The binder covers an arginine-rich surface of RNA 2',3'-cyclic phosphodiesterase from Marinobacter, made up of several strands and the loops around them. All structures and effects on binding described here are computed, not measured.

Target sequence: MARLFLGLELPNRVKSNLLEVRETTSGVKGARWQSASQLHLTLVFLGEVNEERMFQLKDALDGNLATVFDLWIEGVGCFGAPSSPRNLWAGTFPEAPVAALHDELRRRLETVGFEFEARRFRPHITLARFRRHSGSVEALLDQWHSEAFGCFPVQEVALFQSTLKPDGSEYTVKERFPLSEPD

Starting binder, a three-helix protein of 67 residues: SEELRRTIENLLLNASDEEMEEAGYDPSDEPEALRKGKAMAREVLAGNPEALAILEEVYAAMLAELQ

Co-folded model of the target and the binder:
């Protein structure tokens, strides 16, 4: 059994820009910041997957998932109230191509028996996590809500394994599924 | 030990936060996310009775904070 998800890796220059949010912001009580190796965009969470399902997954995702598209990483928001946040994230633009990729991945996986809850897809990159009773991020959001962190071509989807650690989960790429080049 | 307890707290929080992120950080999912996080942490701590006992204490304390 392996805990898996499908997602996007980020180029180092985008990661460096995202890490500046931590580097220029002090005094946010209780923030547990993601490291460069932890920064990613989750497309589809898979949960625990055995070897037979892994084979089926790899086969279902072979070929022609989507055409390469550009993705901008911009803006900062949070889940939870800004005065008592649970998660701080960087946003993406435009939403349509990444949402279409999310939908296609789920559609293919459903053909081999994966089941997904009907939840709204909210593409984001987690920057920090918080315990209850953490300090406010209102000032941070005022500074960063419209900041741009870079643009990159989405050329492939990665299959990540998540390994639970005390310092945060460790992510290892198990497989890569290239997107199609435009004509 | 206090170091062991802190390690187990972080383990449970990381697991629970992953479940919360999948659920879109809906507050009504916090108890279930914590329960699923404990199950994951138990697998990591398998074979260590002291750590498992501490995990149960930490879980109970965090669950009480949600209420």

Each trial modifies the best design so far and is compared with it. The changed residues belong to the binder, and their contact partners to the target.

Trial 1 makes D17W, E18T, E21S and E30D. All four original residues form salt bridges: Asp17 with Arg32 and Arg86, Glu18 with Arg3, Glu21 with Arg129, and Glu30 with Arg86 and Arg132. Predicted affinity is lower. These bridges vanish and the binder shifts, probably because too much charge pairing goes at once.

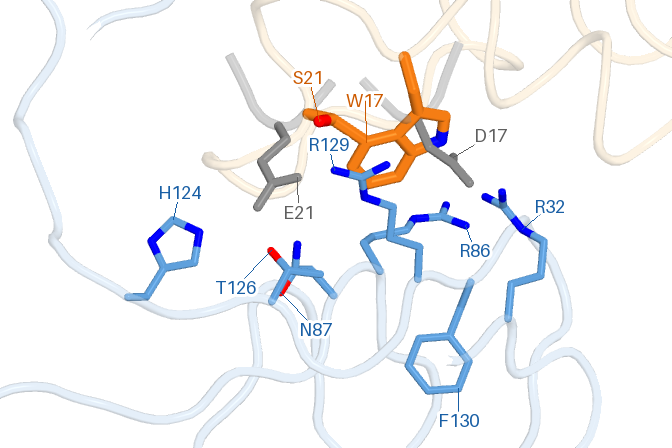
D17W and E21S near Arg32, Arg86 and Arg129, with old side chains gray, new ones orange and target residues blue. In every panel, a dashed line is a polar contact in that particular model; the discussion ignores those that don't recur across predictions.

Trial 2 combines A15I, E18D, D29N and L66K, where the old residues contact Leu164, Arg3, Arg119 and Arg132, respectively. The modelled interaction gets weaker. Ile15 still meets Leu164 and Asp18 pairs with Arg3 and Arg129, so the likelier costs are the bridge lost at Asn29 and the positive Lys66 beside Arg132.

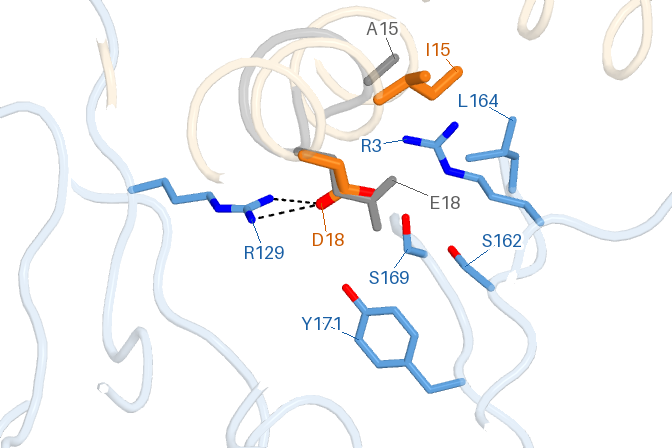
E18D and A15I with target Arg3, Arg129 and Leu164.

In trial 3, D29P replaces helix 2's salt bridge partner for Arg119, and M62Y a helix 3 methionine that grazes Arg131. Predicted affinity drops. Tyr62 rests against Arg132, but Pro29 makes no lasting contact and may disturb its helix.

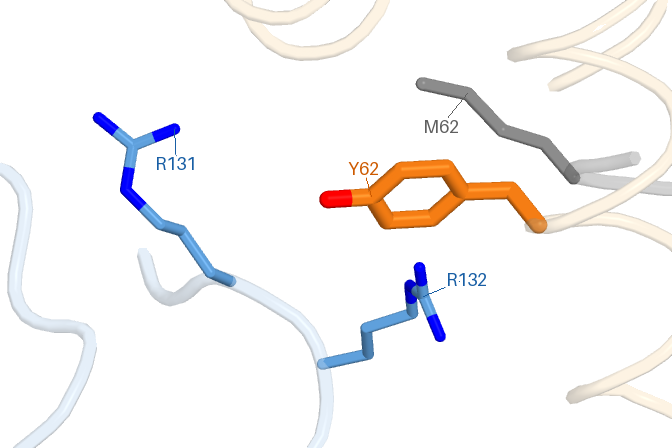
M62Y beside target Arg131 and Arg132.

Trial 4 makes D17S, A23E, E30W and A41I. Asp17 and Glu30 share Arg86, the Ala23 backbone hydrogen-bonds to Arg119, and Ala41 brushes Leu164. The result is a weaker modelled interaction. Ser17, Glu23 and Trp30 lie against Arg129, Phe45 and Arg86, which apparently cannot offset the lost salt bridges and the loosening of binder Tyr25.

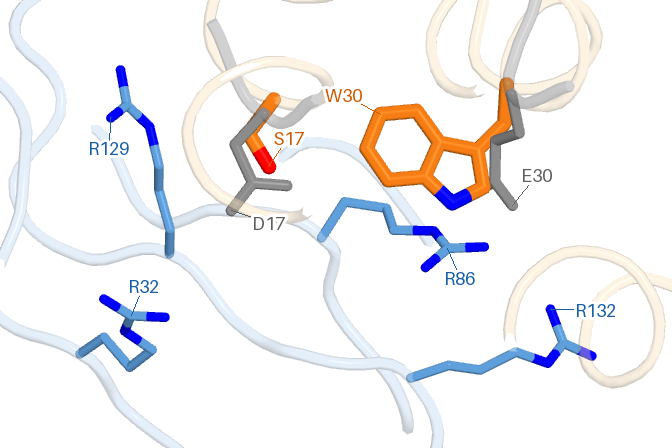
D17S and E30W among target Arg32, Arg86, Arg129 and Arg132.

Trial 5 pairs E19D with M40F. Both old residues meet Arg3, Glu19 through a salt bridge and Met40 through packing. Predicted affinity comes out lower. Asp19 keeps the bridge and Phe40 adds Glu48 and Leu164, so local contacts do not explain it, though binder Gly24 loses its backbone bond to Arg122.

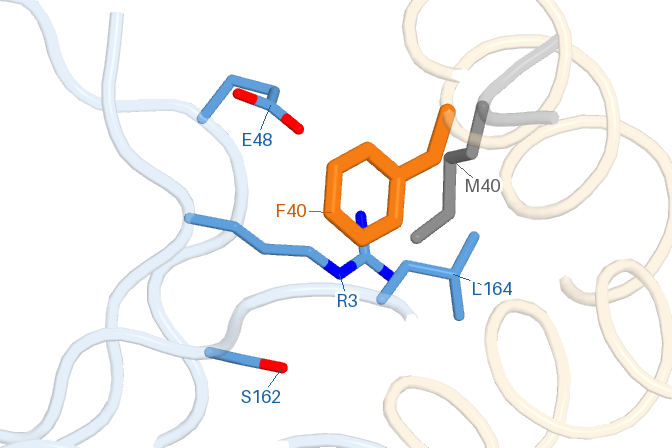
M40F with target Arg3, Glu48 and Leu164.

Trial 6 makes N14L and L66Y. Asn14, in helix 1, hydrogen-bonds to Arg32 and the backbone of Lys165 and Pro166, while Leu66 leans on Arg132. The modelled interaction weakens. Tyr66 gains a hydrogen bond to Arg86, but Leu14 retains only the Gly168 contact and nearby packing loosens. The asparagine's amide likely holds this target loop in a way a hydrocarbon cannot.

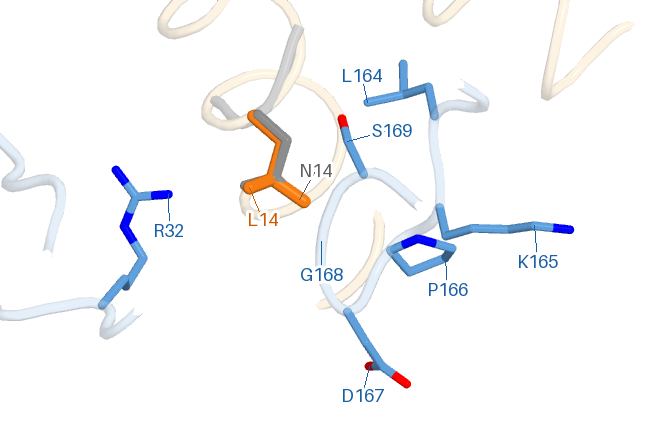
N14L beside target Arg32, Lys165, Pro166 and Gly168.

Trial 7 brings E9D and L13Q to helix 1, where Glu9 hardly reaches Arg131 and Leu13 lies against it. Predicted affinity is much higher, and both changes carry forward. Asp9 now forms a salt bridge with Arg131, and Gln13 adds a hydrogen bond while keeping the packing. Polar partners plausibly suit the arginine's charged tip, though neither change is tested alone.

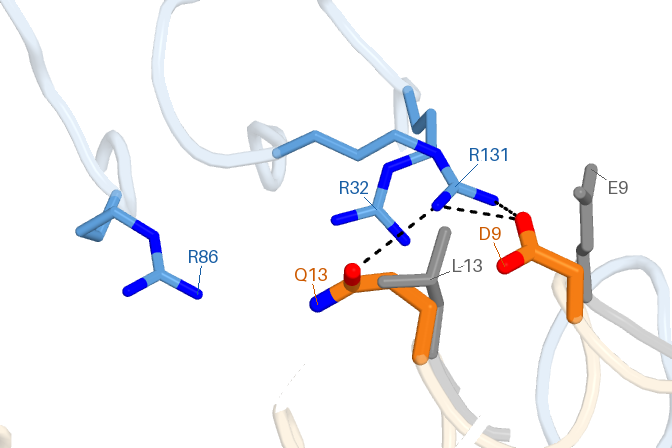
L13Q and E9D around target Arg131.

Trial 8 makes E18D and D29K. Glu18 pairs with Arg3 and hydrogen-bonds to Ser162 and Ser169, whereas Asp29 by now only skims Arg119. The modelled interaction gets stronger, so both stay. Asp18 switches to Arg129 and keeps Ser169, binder Glu22 takes over Arg3, and Lys29 has no stable partner. This rearranged pairing may be the benefit. Trial 2 also contains E18D, but with other changes and with a bridge still to lose at position 29.

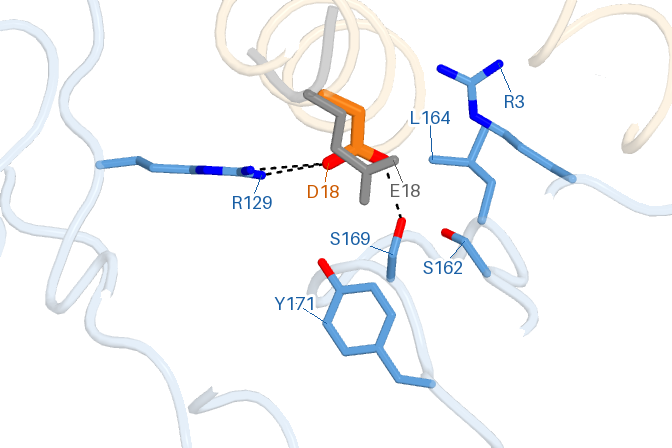
E18D with target Arg3, Arg129 and Ser169.

Trial 9 combines I8A, A15G, E19M and K29M. Ile8 and Lys29 have no regular target contact, Ala15 touches Leu164, and Glu19 pairs with Arg3. Predicted affinity rises, and all four are kept. The new residues make little or no contact. Binder Ala23 regains a backbone bond to Arg119 as Glu22 loses one, which leaves the gain without a clear explanation.

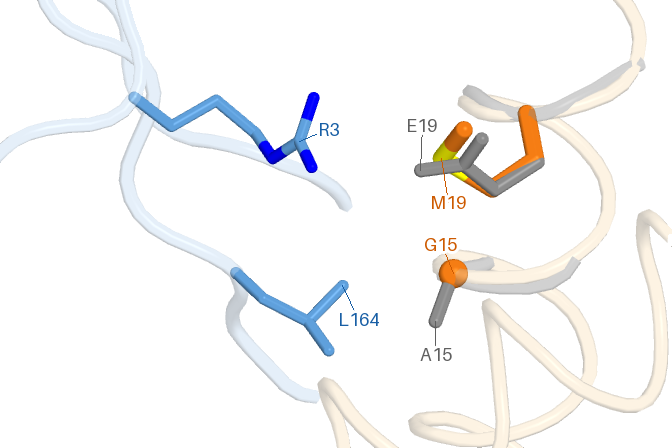
E19M and A15G near target Arg3 and Leu164.

Trial 10 makes E21G and E22V, late in helix 1. Glu21 bridges to Arg129 and hydrogen-bonds to Asn87, His124 and Thr126, while Glu22 engages Arg3 and Phe45. The modelled interaction becomes far weaker. Val22 sits against Thr42 and Phe45, but both acids' polar bonds are gone. That is the probable cause, and glycine may also loosen the helix.

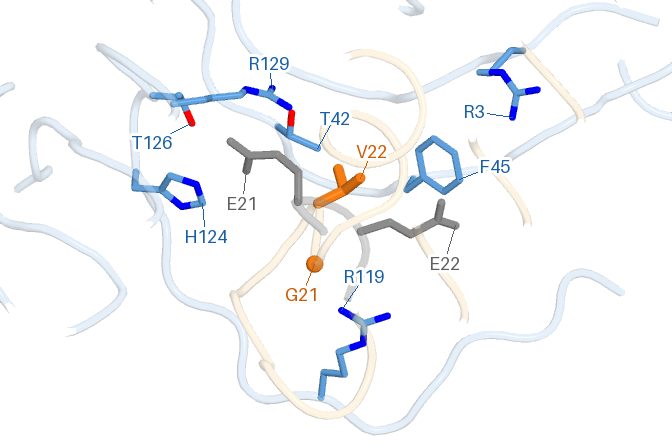
E22V and E21G with target Arg3, Phe45, His124, Thr126 and Arg129.

Trial 11, with D18T and E21L, replaces two acids that pair with Arg129. Predicted affinity falls. Thr18 scarcely reaches Arg129 or Ser169, and Leu21 turns to Phe45. Nonpolar packing seems a poor substitute for this charged network.

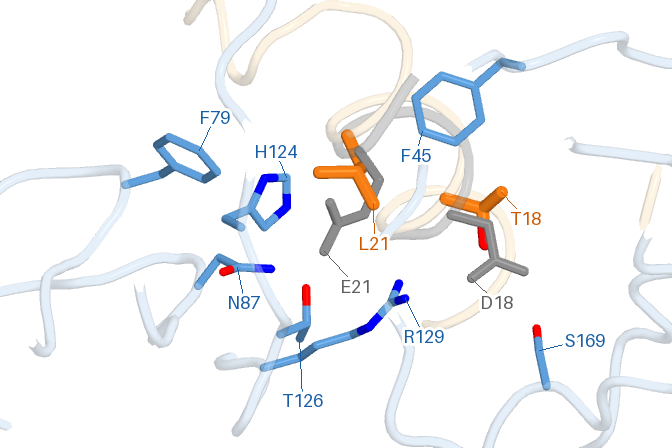
E21L and D18T near target Phe45, Arg129 and Ser169.

Trial 12 makes N10F, M20I, E30N and E65R. Asn10 rests on Pro166, Met20 grazes Arg86, Glu30 pairs with Arg86, and Glu65 with Arg132. Predicted affinity is much lower. The binder cannot be placed reliably, so its new contacts are unknown. Removing two acids and adding a positive charge near arginines is a plausible cause.

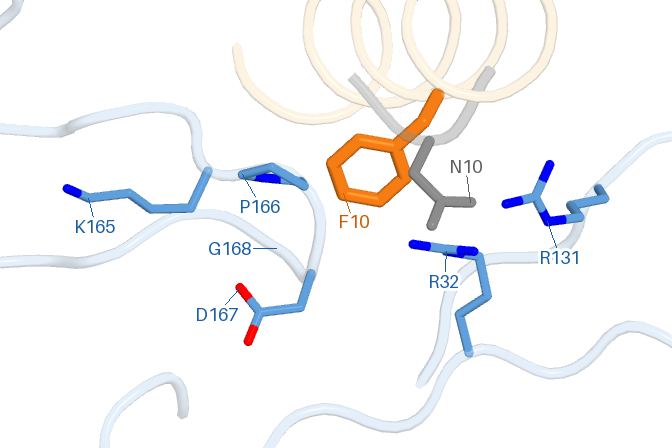
N10F with target Arg32, Arg131 and Pro166.

Trial 13 combines N14V, G15D, D26Q and E65Y. Asn14 holds Arg32 and the Pro166 loop, Gly15 and Asp26 lightly touch Leu164 and Arg119, and Glu65 bonds to Arg132. The modelled interaction gets much weaker, again with no trustworthy placement. Losing the Asn14 amide would fit trial 6, but any of the four could contribute.

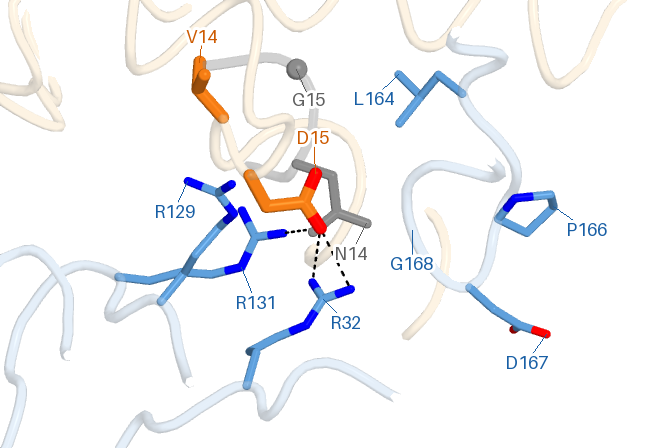
N14V and G15D near target Arg32, Leu164 and Pro166.

Trial 14 makes D17N and E21Y, where Asp17 pairs with Arg32 and Arg86, and Glu21 with Arg129. Predicted affinity is lower. Asn17 keeps only its packing against Arg129, and Tyr21 settles against Phe79, Arg86 and Asn87. The neutral replacements probably cannot repay the lost salt bridges and hydrogen bonds.

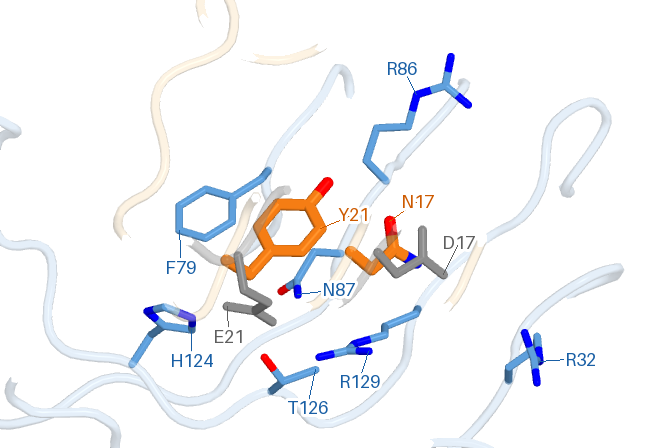
E21Y and D17N with target Arg32, Phe79, Arg86, Asn87 and Arg129.

Trial 15 brings D9E, E22V, Y25K and A41I. Asp9 pairs with Arg131 and Glu22 with Arg3, the loop residue Tyr25 covers Phe79, Arg86 and Asn87, and Ala41 brushes Leu164. The modelled interaction weakens sharply. Lys25 bonds to His124 and Ile41 reaches Leu164, but both salt bridges go, along with binder Gln13's hydrogen bond to Arg131. Those losses, plus a lysine on a positive surface, likely outweigh the gains.

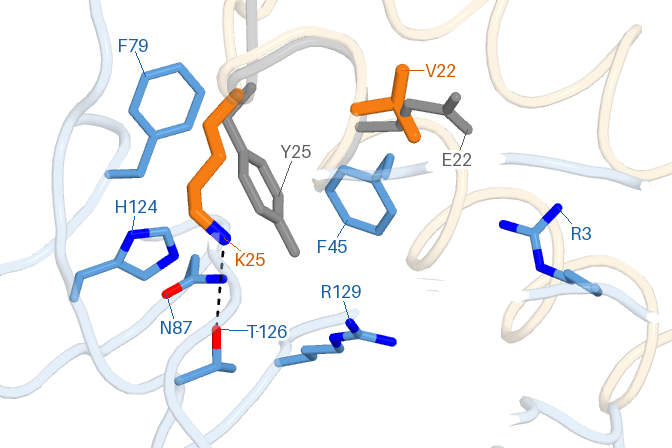
Y25K and E22V with target Arg3, Phe45, Phe79 and His124.

Trial 16 makes D17W and M40R. Asp17 bridges to Arg32 and Arg86, and Met40 lies against Leu164. Predicted affinity is essentially unchanged, and neither change is kept. Trp17 spreads across Arg32, Arg129, Phe130 and Arg131 and hydrogen-bonds to the Phe130 backbone. This may compensate for the lost bridges and for Arg40 sitting near the like-charged Arg3.

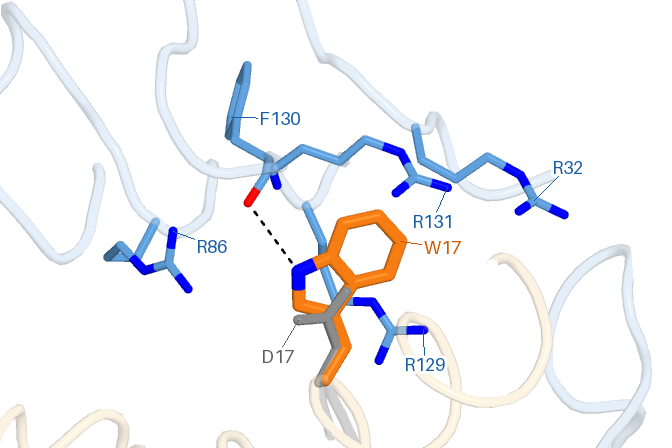
D17W among target Arg32, Arg86, Arg129, Phe130 and Arg131.

The best design overall comes from trial 9, with far higher predicted affinity than the start. It carries I8A, E9D, L13Q, A15G, E18D, E19M and D29M.

Final sequence: SEELRRTADNLLQNGSDDMMEEAGYDPSMEPEALRKGKAMAREVLAGNPEALAILEEVYAAMLAELQ

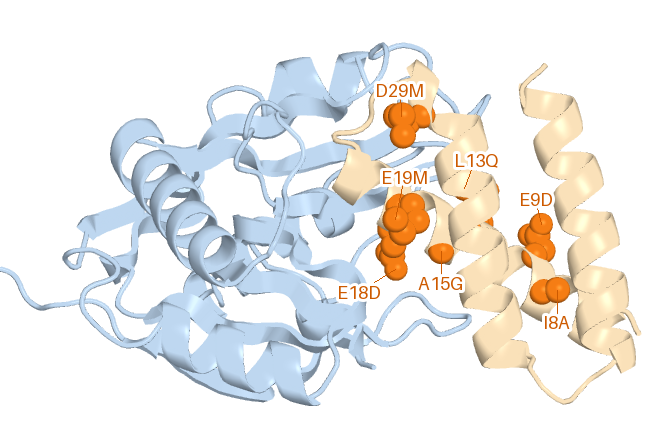
The final complex, with the target pale blue, the binder pale orange and side chains that differ from the start as orange spheres.

The predictions favor a binder whose first helix offers acids and amides to the target's arginines. Binder Asp9 and Gln13 serve Arg131, Asn14 holds Arg32 and the Pro166 loop, Asp18 and Glu21 share Arg129, and Glu22 takes Arg3. Glu21 also bonds to Asn87, His124 and Thr126, and every trial replacing it lowers predicted affinity. Position 17 suits aspartate, although tryptophan is tolerated in one combination.

Around this core, binder Leu11, Met40 and Val44 give target Leu164 nonpolar contact, Tyr25 covers Phe79, and Glu30 and Glu65 pair with Arg86 and Arg132. Positions 19 and 29 can do without a charge in the final design. Since the changes always come in groups, individual effects remain inferences, but the predictions generally disfavor removing several paired acids together, making position 14 or 21 hydrophobic, and placing positive side chains beside the target's arginines.